# Changing an antibody against a CRM domain protein, step by step

The target, a CRM domain-containing protein from the FCB group of bacteria: MSDLTSKQRAHLRGLAHPLKPTVHIGKEGVTDAAVDNLLETLAGSELVKVRVLEAAPQSAKATAHALAAKVADAVVIQVMGRNVTLYRPDPDEPEIRLPR

The starting antibody Fv: VH: EVKLHQSGAELVNPGASVKISCKAPGYTITGTFIEWVKQRPGHGLEWIGEISPEIDKANYNEKFKDKATFTADTSSNTAYMQLSSLTSDDSAVYYCAKKNIRYWGQGTTVTVSS VL: DIELTQSPSSMYASLGERVTITCKASQDIYGALNWFQQKPGKSPKTLIYHTDNLADGVPSRFSGSGSGQDYSLIISSLEFEDMGIYYCLQKQIGSATFGGGTKLELK

Folding the sequences together gives this model.
């Protein structure tokens, strides 16, 4: 999954643009509870937007990598301001169809 | 195409319990919720709840919190729903579903004898 | 809880007719609405997921539209095999609601 092409990443960024953040990272940072919340959200969607609140102990970029390291097969697609977009496709039947 | 396979029909006594299984042959159950749905003959569809096997978390419709219990066995790639304290109102067809109720099982008929 | 009001509850239509079934949510569901068809004795079959995505193997005469609280299923030209009961569904994590159903019968 980390082998996404530039074209595929651009496609995913386009799909992510209208998404609202459904996971928030605050002053506690990337906790086990935050990772569980992200995993639950990923069970419902292959693309998830995470909001890194001003109180968070790390930058949005550092937070993005911390989250991706704790969630198997999740890929950071974009970090834009305080918003992080993560992608984790269903390994058996991806819902999002990627360009070739 | 994702195919969900459920255990067979059950005829049970009032007050008993029944456990329905749901498998996705060729697919894993861990990446998305497994959903459970009830349909009584000639009635509409009711969402019972869901389980994320990956984090072992279940969300239940309030109406069914005291009736249904979800479990999952990732080693056998099988999700389960147990219905307890059965009454005639529990006689129905029960479905499992996957990917935000996009893929459906074939249904399991539960009949509670009078 | 999110309620779905599906209309009509039943209808008659002629072959070749354009059929529209509607589903209204009690609050914004952000496009998280699916449409299903069910024939007697069979499990539901997904037609449309997330507002307007046609499921694999579903004929192109089926389409979906909507946003916010208001959603529609459209059959552009009714065929004999389209008879059955149609349901809408809103699905969010920890919450799902089905519409009451629409029985579609040949006139």
């Amino acid at each position: 999954m980390s082998d996404l092409t530039s074209k595929q990443r651009a496609h995913l960024r386009g799909l992510a643009h209208p998404l609202k953040p459904t996971v928030h990272i605050g002053k506690e940072g990337v906790t086990d509870a935050a990772v569980d919340n992200l995993l639950e959200t990923l069970a419902g969607s292959e693309l998830v937007k995470v909001r890194v609140l001003e109180a968070a102990p790390q930058s949005a970029k550092a937070t993005a990598h911390a989250l991706a390291a704790k969630v198997a097969d999740a890929v950071v697609i974009q970090v834009m301001g305080r918003n992080v977009t993560l992608y984790r496709p269903d390994p058996d039947e991806p819902e999002i169809r990627l360009p070739r | 195409e994702v195919k969900l396979h459920q255990s067979g029909a059950e005829l049970v006594n009032p007050g008993a319990s029944v456990k329905i299984s749901c498998k996705a042959p060729g697919y894993t159950i861990t990446g998305t919720f497994i959903e459970w749905v009830k349909q009584r003959p000639g009635h509409g569809l009711e969402w019972i709840g869901e389980i994320s096997p990956e984090i072992d978390k279940a969300n239940y419709n309030e109406k069914f919190k005291d009736k249904a219990t979800f479990t999952a066995d990732t080693s056998s790639n099988t999700a389960y729903m147990q219905l307890s304290s059965l009454t005639s109102d529990d006689s129905a067809v029960y479905y499992c579903a996957k990917k935000n109720i996009r893929y459906w099982g074939q249904g399991t008929t539960v009949t509670v004898s009078s | 809880d999110i309620e779905l009001t599906q209309s009509p509850s039943s209808m008659y239509a002629s072959l070749g007719e354009r059929v529209t079934i509607t589903c209204k949510a009690s609050q914004d569901i952000y496009g998280a609405l699916n449409w299903f068809q069910q024939k007697p004795g069979k499990s539901p079959k997904t037609l449309i997921y997330h507002t307007d995505n046609l499921a694999d193997g579903v004929p192109s005469r089926f389409s979906g539209s909507g946003s916010g609280q208001d959603y529609s299923l459209i059959i552009s030209s009714l065929e004999f095999e389209d008879m059955g009961i149609y349901y809408c569904l809103q699905k969010q994590i920890g919450s799902a609601t089905f519409g009451g159903g629409t029985k579609l019968e040949l006139k």

Residues are numbered sequentially along each chain. The target site combines a helical stretch, Asp36 to Gly44, with a loop where Arg88 and Arg97 flank the acidic Asp90, Asp92, Glu93 and Glu95. Every structure and outcome here comes from computation, with nothing measured in an assay. Each step is made on, and compared with, the baseline, meaning the best design so far.

Step 1. Heavy-chain glycine 26 goes to aspartate, and heavy-chain phenylalanine 33 to tyrosine. Gly26 grazes target Asp92, while Phe33 rests against target Glu40 and Ala43. Here's what the pair does to predicted affinity: it lowers it sharply. No reliable complex emerges. A new acid near Asp92 or a hydroxyl crowding the helix could be responsible, and both changes are dropped.

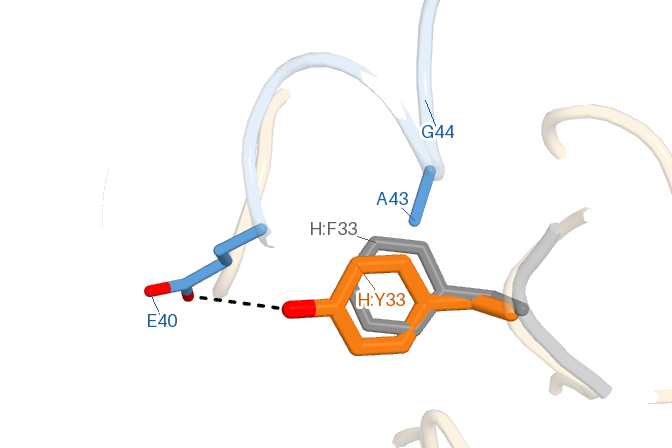
Heavy-chain phenylalanine 33 to tyrosine beside target Glu40, Ala43 and Gly44, with the old side chain gray, the new one orange and target residues blue. Throughout, dashed lines are the polar contacts of just the one model drawn; some don't hold up in repeat predictions, and the text doesn't count them.

Step 2. Heavy-chain threonine 32 goes to methionine, and light-chain isoleucine 93 to asparagine. Thr32 brushes target Ala43 and Asp90, and Ile93 lies against target Glu40 and Thr41. Model output for the pair: essentially unaltered binding. The pose shifts, Asn93 hydrogen bonds to target Asn37, and Met32 finds no lasting partner. Heavy-chain Lys57 loses its salt bridge to target Glu40, so gains and losses may cancel. The baseline stays.

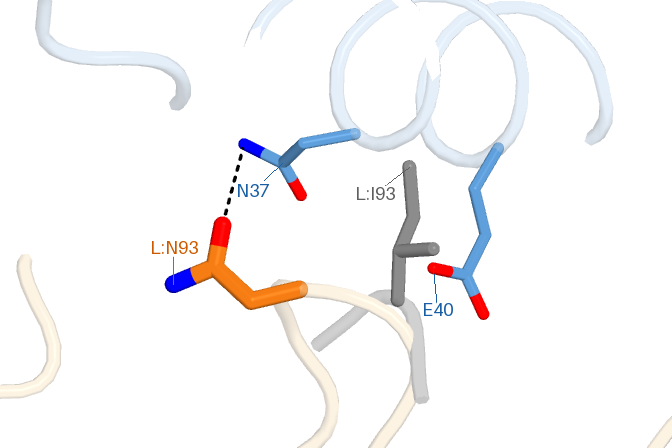
Light-chain isoleucine 93 to asparagine near target Asn37 and Glu40, with the old binder laid onto the new pose.

Step 3. Heavy-chain tyrosine 27 goes to arginine, and heavy-chain asparagine 100 to leucine. Tyr27 leans on target Asp92, and Asn100 hydrogen bonds to the backbone of target Gly44. If these are introduced, binding is predicted to weaken greatly. The pose becomes uncertain. Leucine's side chain cannot make that hydrogen bond, though losing the ring at 27 may also matter.

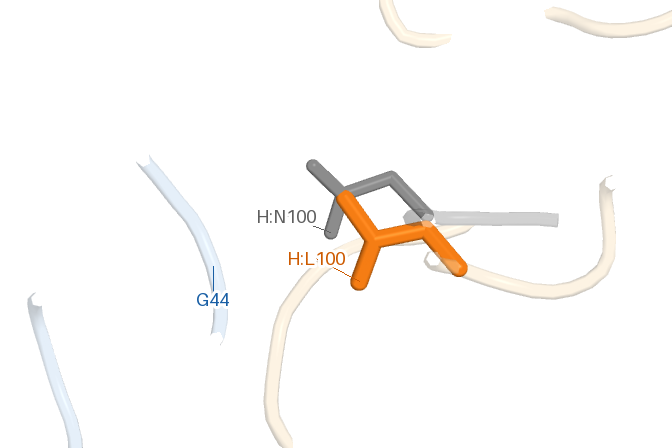
Heavy-chain asparagine 100 to leucine beside target Gly44.

Step 4. Heavy-chain phenylalanine 33, the ring against target Glu40 and Ala43, goes to aspartate. Here's what that does to modelled affinity: it cuts it steeply. The antibody has no dependable placement. Aspartate probably costs twice, removing a broad nonpolar surface and putting negative charge beside Glu40.

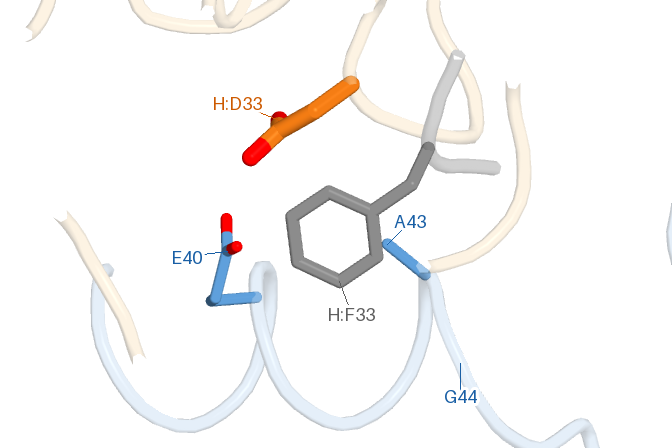
Heavy-chain phenylalanine 33 to aspartate near target Glu40, Ala43 and Gly44.

Step 5. Heavy-chain threonine 32, in light contact with target Ala43 and Asp90, goes to leucine. Model output: severely impaired binding. No convincing pose remains, which those faint contacts don't explain. Methionine was tolerated here alongside another change, so size alone is an unlikely cause; leucine's branched shape may fit less easily.

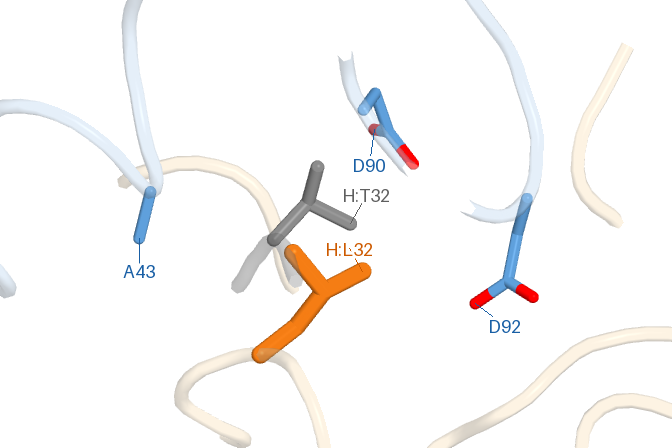
Heavy-chain threonine 32 to leucine near target Ala43, Asp90 and Asp92.

Step 6. Heavy-chain threonine 28 goes to aspartate, and light-chain tyrosine 49 to tryptophan. Thr28 hydrogen bonds to target Asp92 through both backbone and side chain, while Tyr49 just reaches target Glu95. With these introduced, binding is expected to weaken drastically. The complex is no longer well defined. Repulsion between Asp28 and target Asp92 is plausible, but the bulkier tryptophan could contribute.

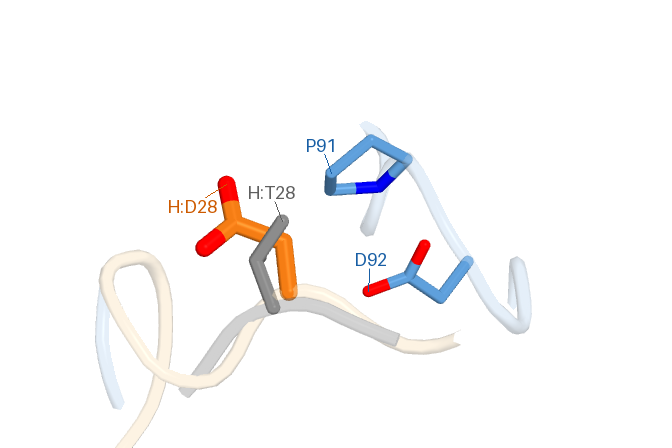
Heavy-chain threonine 28 to aspartate beside target Pro91 and Asp92.

Step 7. Heavy-chain tyrosine 27, which lies against target Asp92, goes to histidine. Here's what this does to predicted affinity: it leaves it about the same. His27 makes the same contact, suggesting that a smaller flat ring can do the job. The baseline keeps tyrosine.

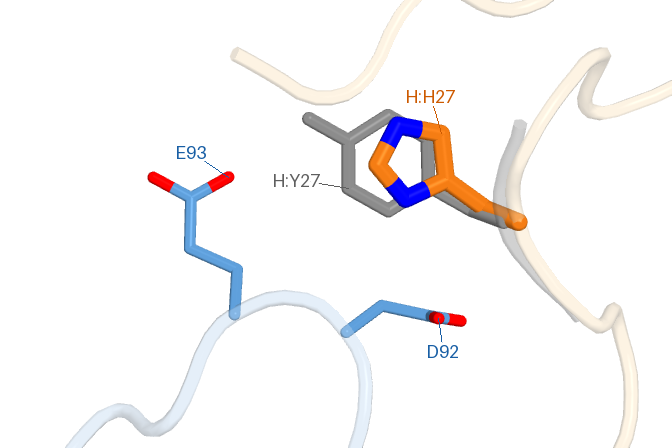
Heavy-chain tyrosine 27 to histidine near target Asp92 and Glu93.

Step 8. Heavy-chain asparagine 59 goes to lysine, and light-chain tyrosine 49 to asparagine. Asn59 hydrogen bonds to target Glu40, and Tyr49 skims target Glu95. Model output for the two: heavily impaired binding. No trustworthy pose is found. Lysine would seem to suit Glu40, but heavy-chain Lys57 already pairs with it, and a second long cation may crowd in. Alternatively, Tyr49 matters more than its contact suggests, since both steps replacing it fare badly.

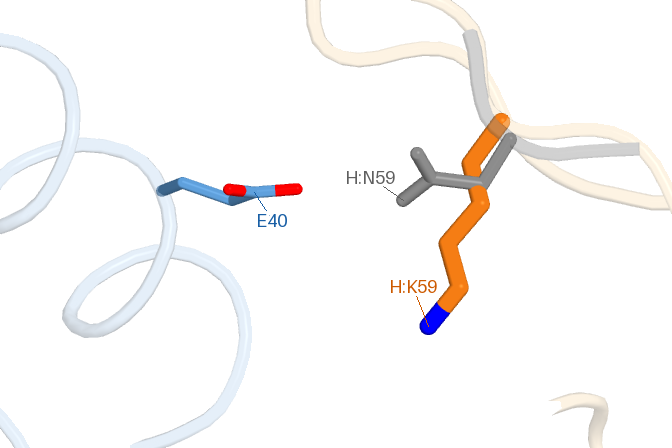
Heavy-chain asparagine 59 to lysine near target Glu40, with the variant laid onto the earlier design's pose.

Step 9. Heavy-chain lysine 99 goes to arginine, and light-chain tyrosine 30 to aspartate. Lys99 forms a salt bridge with target Asp90 and a hydrogen bond to the backbone of target Glu93; Tyr30 grazes target Lys20. If both are introduced, binding is predicted to improve greatly. Arg99 keeps lysine's interactions and also lies against target Glu95. Asp30 has no steady contact, and heavy-chain Thr28 loses its side-chain bond to target Asp92. Arginine's broad, charged tip plausibly suits this acidic loop, though neither change is tested alone. Both enter the baseline.

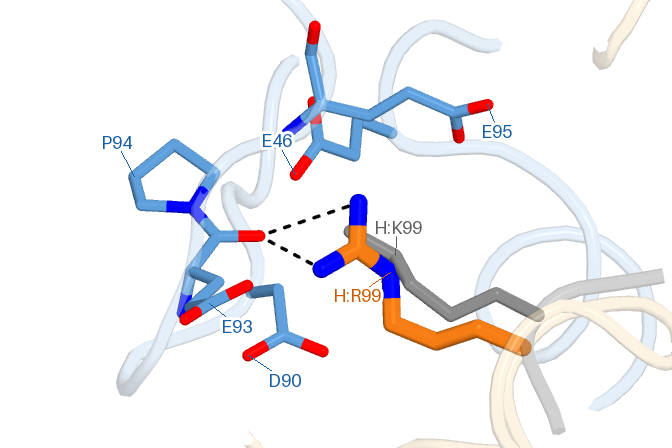
Heavy-chain lysine 99 to arginine among target Glu46, Asp90, Glu93, Pro94 and Glu95.

Step 10. Heavy-chain glutamate 54 goes to asparagine. Glu54 touches target Leu39 and forms a salt bridge with target Arg88. Here's what the change does to computed affinity: it lowers it sharply. The model cannot settle on a pose. Asparagine is shorter and neutral, so the lost charge pair is the likely cause.

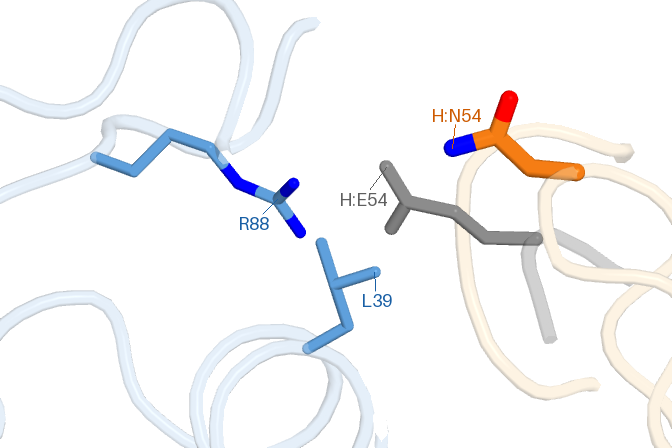
Heavy-chain glutamate 54 to asparagine near target Leu39 and Arg88.

Step 11. Light-chain glutamine 92, which has no regular contact with the target, goes to glutamate. Model output: binding much as before. Glu92 makes no lasting contact either, so its charge is probably too distant to matter. The baseline keeps glutamine.

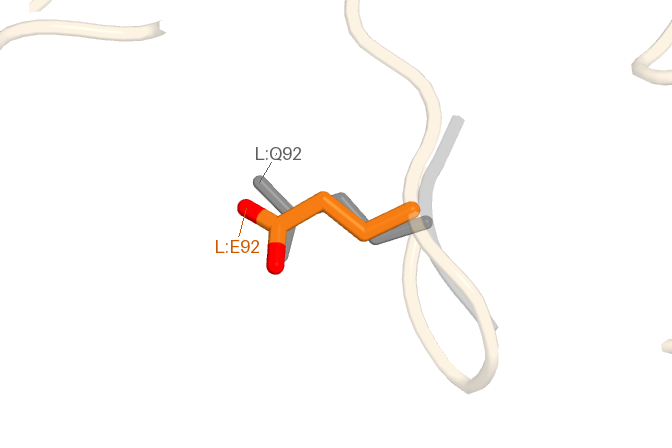
Light-chain glutamine 92 to glutamate, with no target residue close enough to draw.

Step 12. Heavy-chain asparagine 100, hydrogen bonded to the backbone of target Gly44, goes to lysine. If this is introduced, binding is expected to weaken. Lys100 retains the bond and also presses against Gly44, so the contacts don't explain the loss. A compact, neutral side chain may simply fit better at the helix end, and asparagine stays.

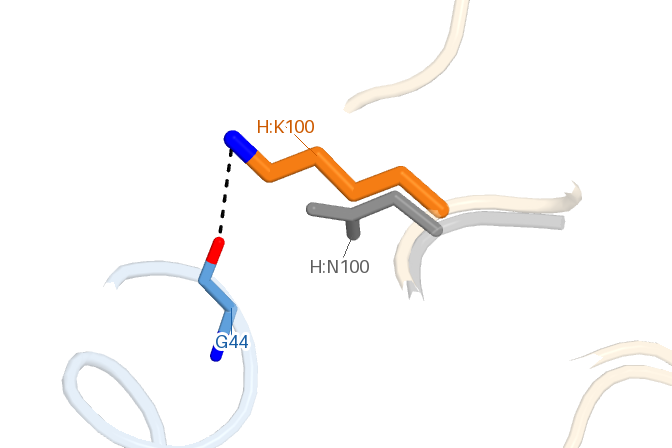
Heavy-chain asparagine 100 to lysine beside target Gly44.

Step 13. Heavy-chain threonine 28 goes to lysine, and heavy-chain serine 52 to tyrosine. Thr28 now touches target Pro91 and keeps its backbone bond to target Asp92, while Ser52 brushes target Ala43. Here's what the pair does to predicted affinity: it reduces it drastically. No credible complex results. Tyrosine may be too large for the space beside the helix, or position 28 may dislike either charge.

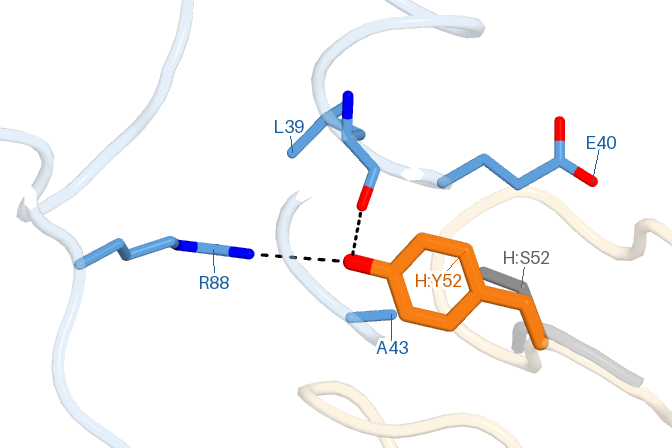
Heavy-chain serine 52 to tyrosine near target Leu39, Glu40, Ala43 and Arg88.

Step 14. Heavy-chain phenylalanine 33, still against target Glu40 and Ala43, goes to tyrosine, this time alone. Model output: severely impaired binding. The pose is again unreliable. One added hydroxyl is enough, which suggests a snug site with no room or partner for it. This change could also account for step 1.

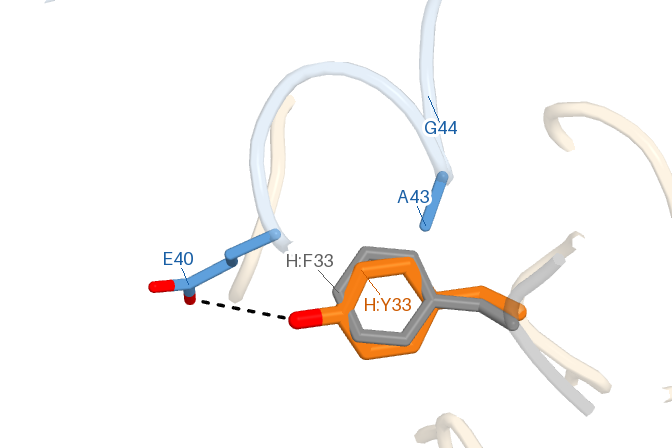
Heavy-chain phenylalanine 33 to tyrosine beside target Glu40, Ala43 and Gly44.

Step 15. Heavy-chain glycine 31, whose backbone hydrogen bonds to target Arg88, goes to tyrosine. With this introduced, binding is predicted to improve. Tyr31 preserves the bond and lays its ring against target Arg88 and Pro91. Aromatic rings sit well on arginine and proline, and this one probably fills space that glycine left empty. Tyr31 joins the baseline.

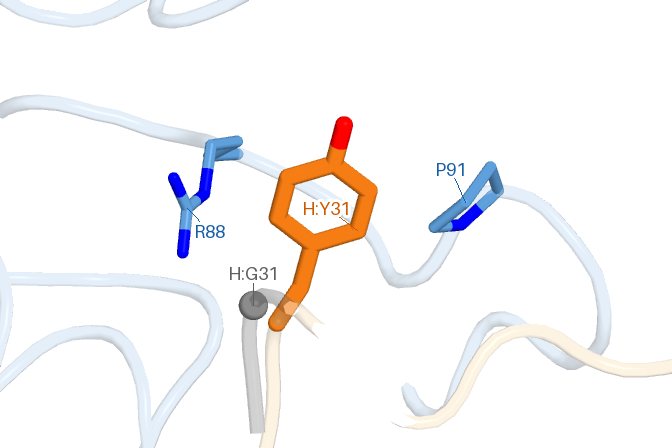
Heavy-chain glycine 31 to tyrosine beside target Arg88 and Pro91.

Step 16. Heavy-chain phenylalanine 33 goes to serine, and light-chain asparagine 53 to glutamine. Phe33 now covers target Glu40, Ala43 and Gly44, with a backbone hydrogen bond to Ala43; Asn53 has no steady partner. Here's what the pair does to modelled affinity: it lowers it. Ser33 keeps only the backbone bond, and Gln53 stays clear of the target. Despite a few new contacts elsewhere, heavy-chain Tyr31 lets go of target Arg88, and heavy-chain Asn100 of target Gly44. The missing ring is the likelier cause, perhaps because it also steadies its neighbors. Neither change is kept.

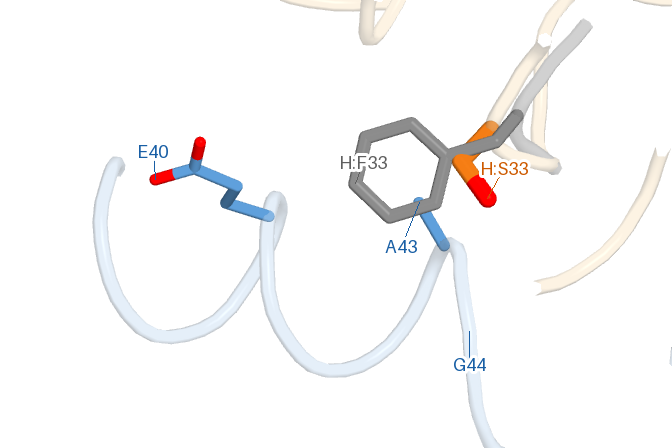
Heavy-chain phenylalanine 33 to serine near target Glu40, Ala43 and Gly44.

Step 17. Heavy-chain tyrosine 31, resting on target Arg88 and Pro91, goes to phenylalanine. Model output: practically unaltered binding. Phe31 reproduces both ring contacts and the backbone bond, so the hydroxyl appears dispensable. The baseline keeps tyrosine.

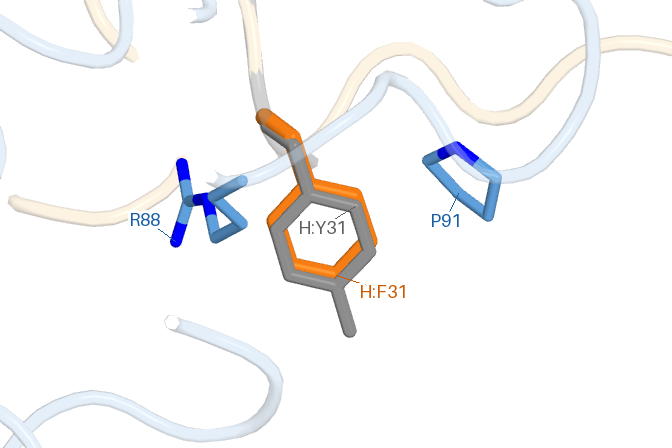
Heavy-chain tyrosine 31 to phenylalanine beside target Arg88 and Pro91.

The best design is the baseline from step 15, carrying heavy-chain glycine 31 to tyrosine, heavy-chain lysine 99 to arginine and light-chain tyrosine 30 to aspartate. Its interface is modelled with confidence, and it is predicted to bind far better than the starting antibody.

Its sequence: VH: EVKLHQSGAELVNPGASVKISCKAPGYTITYTFIEWVKQRPGHGLEWIGEISPEIDKANYNEKFKDKATFTADTSSNTAYMQLSSLTSDDSAVYYCAKRNIRYWGQGTTVTVSS VL: DIELTQSPSSMYASLGERVTITCKASQDIDGALNWFQQKPGKSPKTLIYHTDNLADGVPSRFSGSGSGQDYSLIISSLEFEDMGIYYCLQKQIGSATFGGGTKLELK

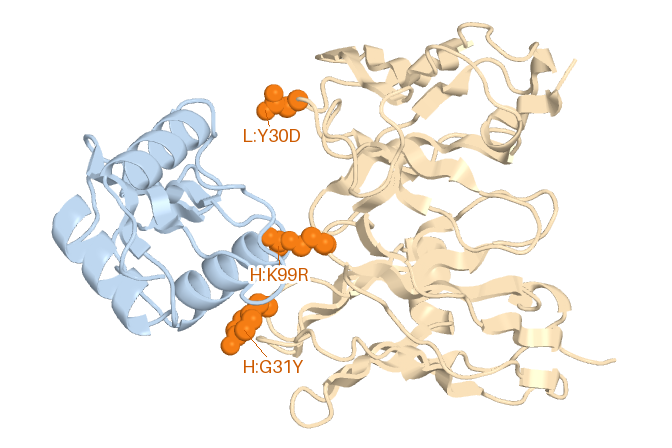
The final complex, with the target pale blue, the binder pale orange and side chains that differ from the start as orange spheres.

So what does this target want? On its helix, the predictions favor heavy-chain Phe33 against Glu40, Ala43 and Gly44, and compact heavy-chain Asn100 bonding to the Gly44 backbone. Heavy-chain Ile55, Lys57 and Asn59 also surround target Glu40 in the final model.

On the target's loop, they favor an acid at heavy-chain 54 for Arg88, an aromatic ring at heavy-chain 31 over Arg88 and Pro91, and tyrosine or histidine at heavy-chain 27 against Asp92. Positive side chains suit the acidic middle: in the final model, heavy-chain Lys98 holds the salt bridge to target Asp90 while Arg99 lies along target Glu95. Arginine's benefit is seen only together with light-chain Asp30.

The predictions argue against replacing heavy-chain Phe33, even with tyrosine, neutralizing heavy-chain Glu54, or putting leucine at heavy-chain 32 or lysine at heavy-chain 100. Charges at heavy-chain 28 and 59, bulk at heavy-chain 52 and replacements for light-chain Tyr49 are also suspect, though tested only in pairs. Even on a site this acidic, they favor side chains that fit a particular spot over simply adding positive charge.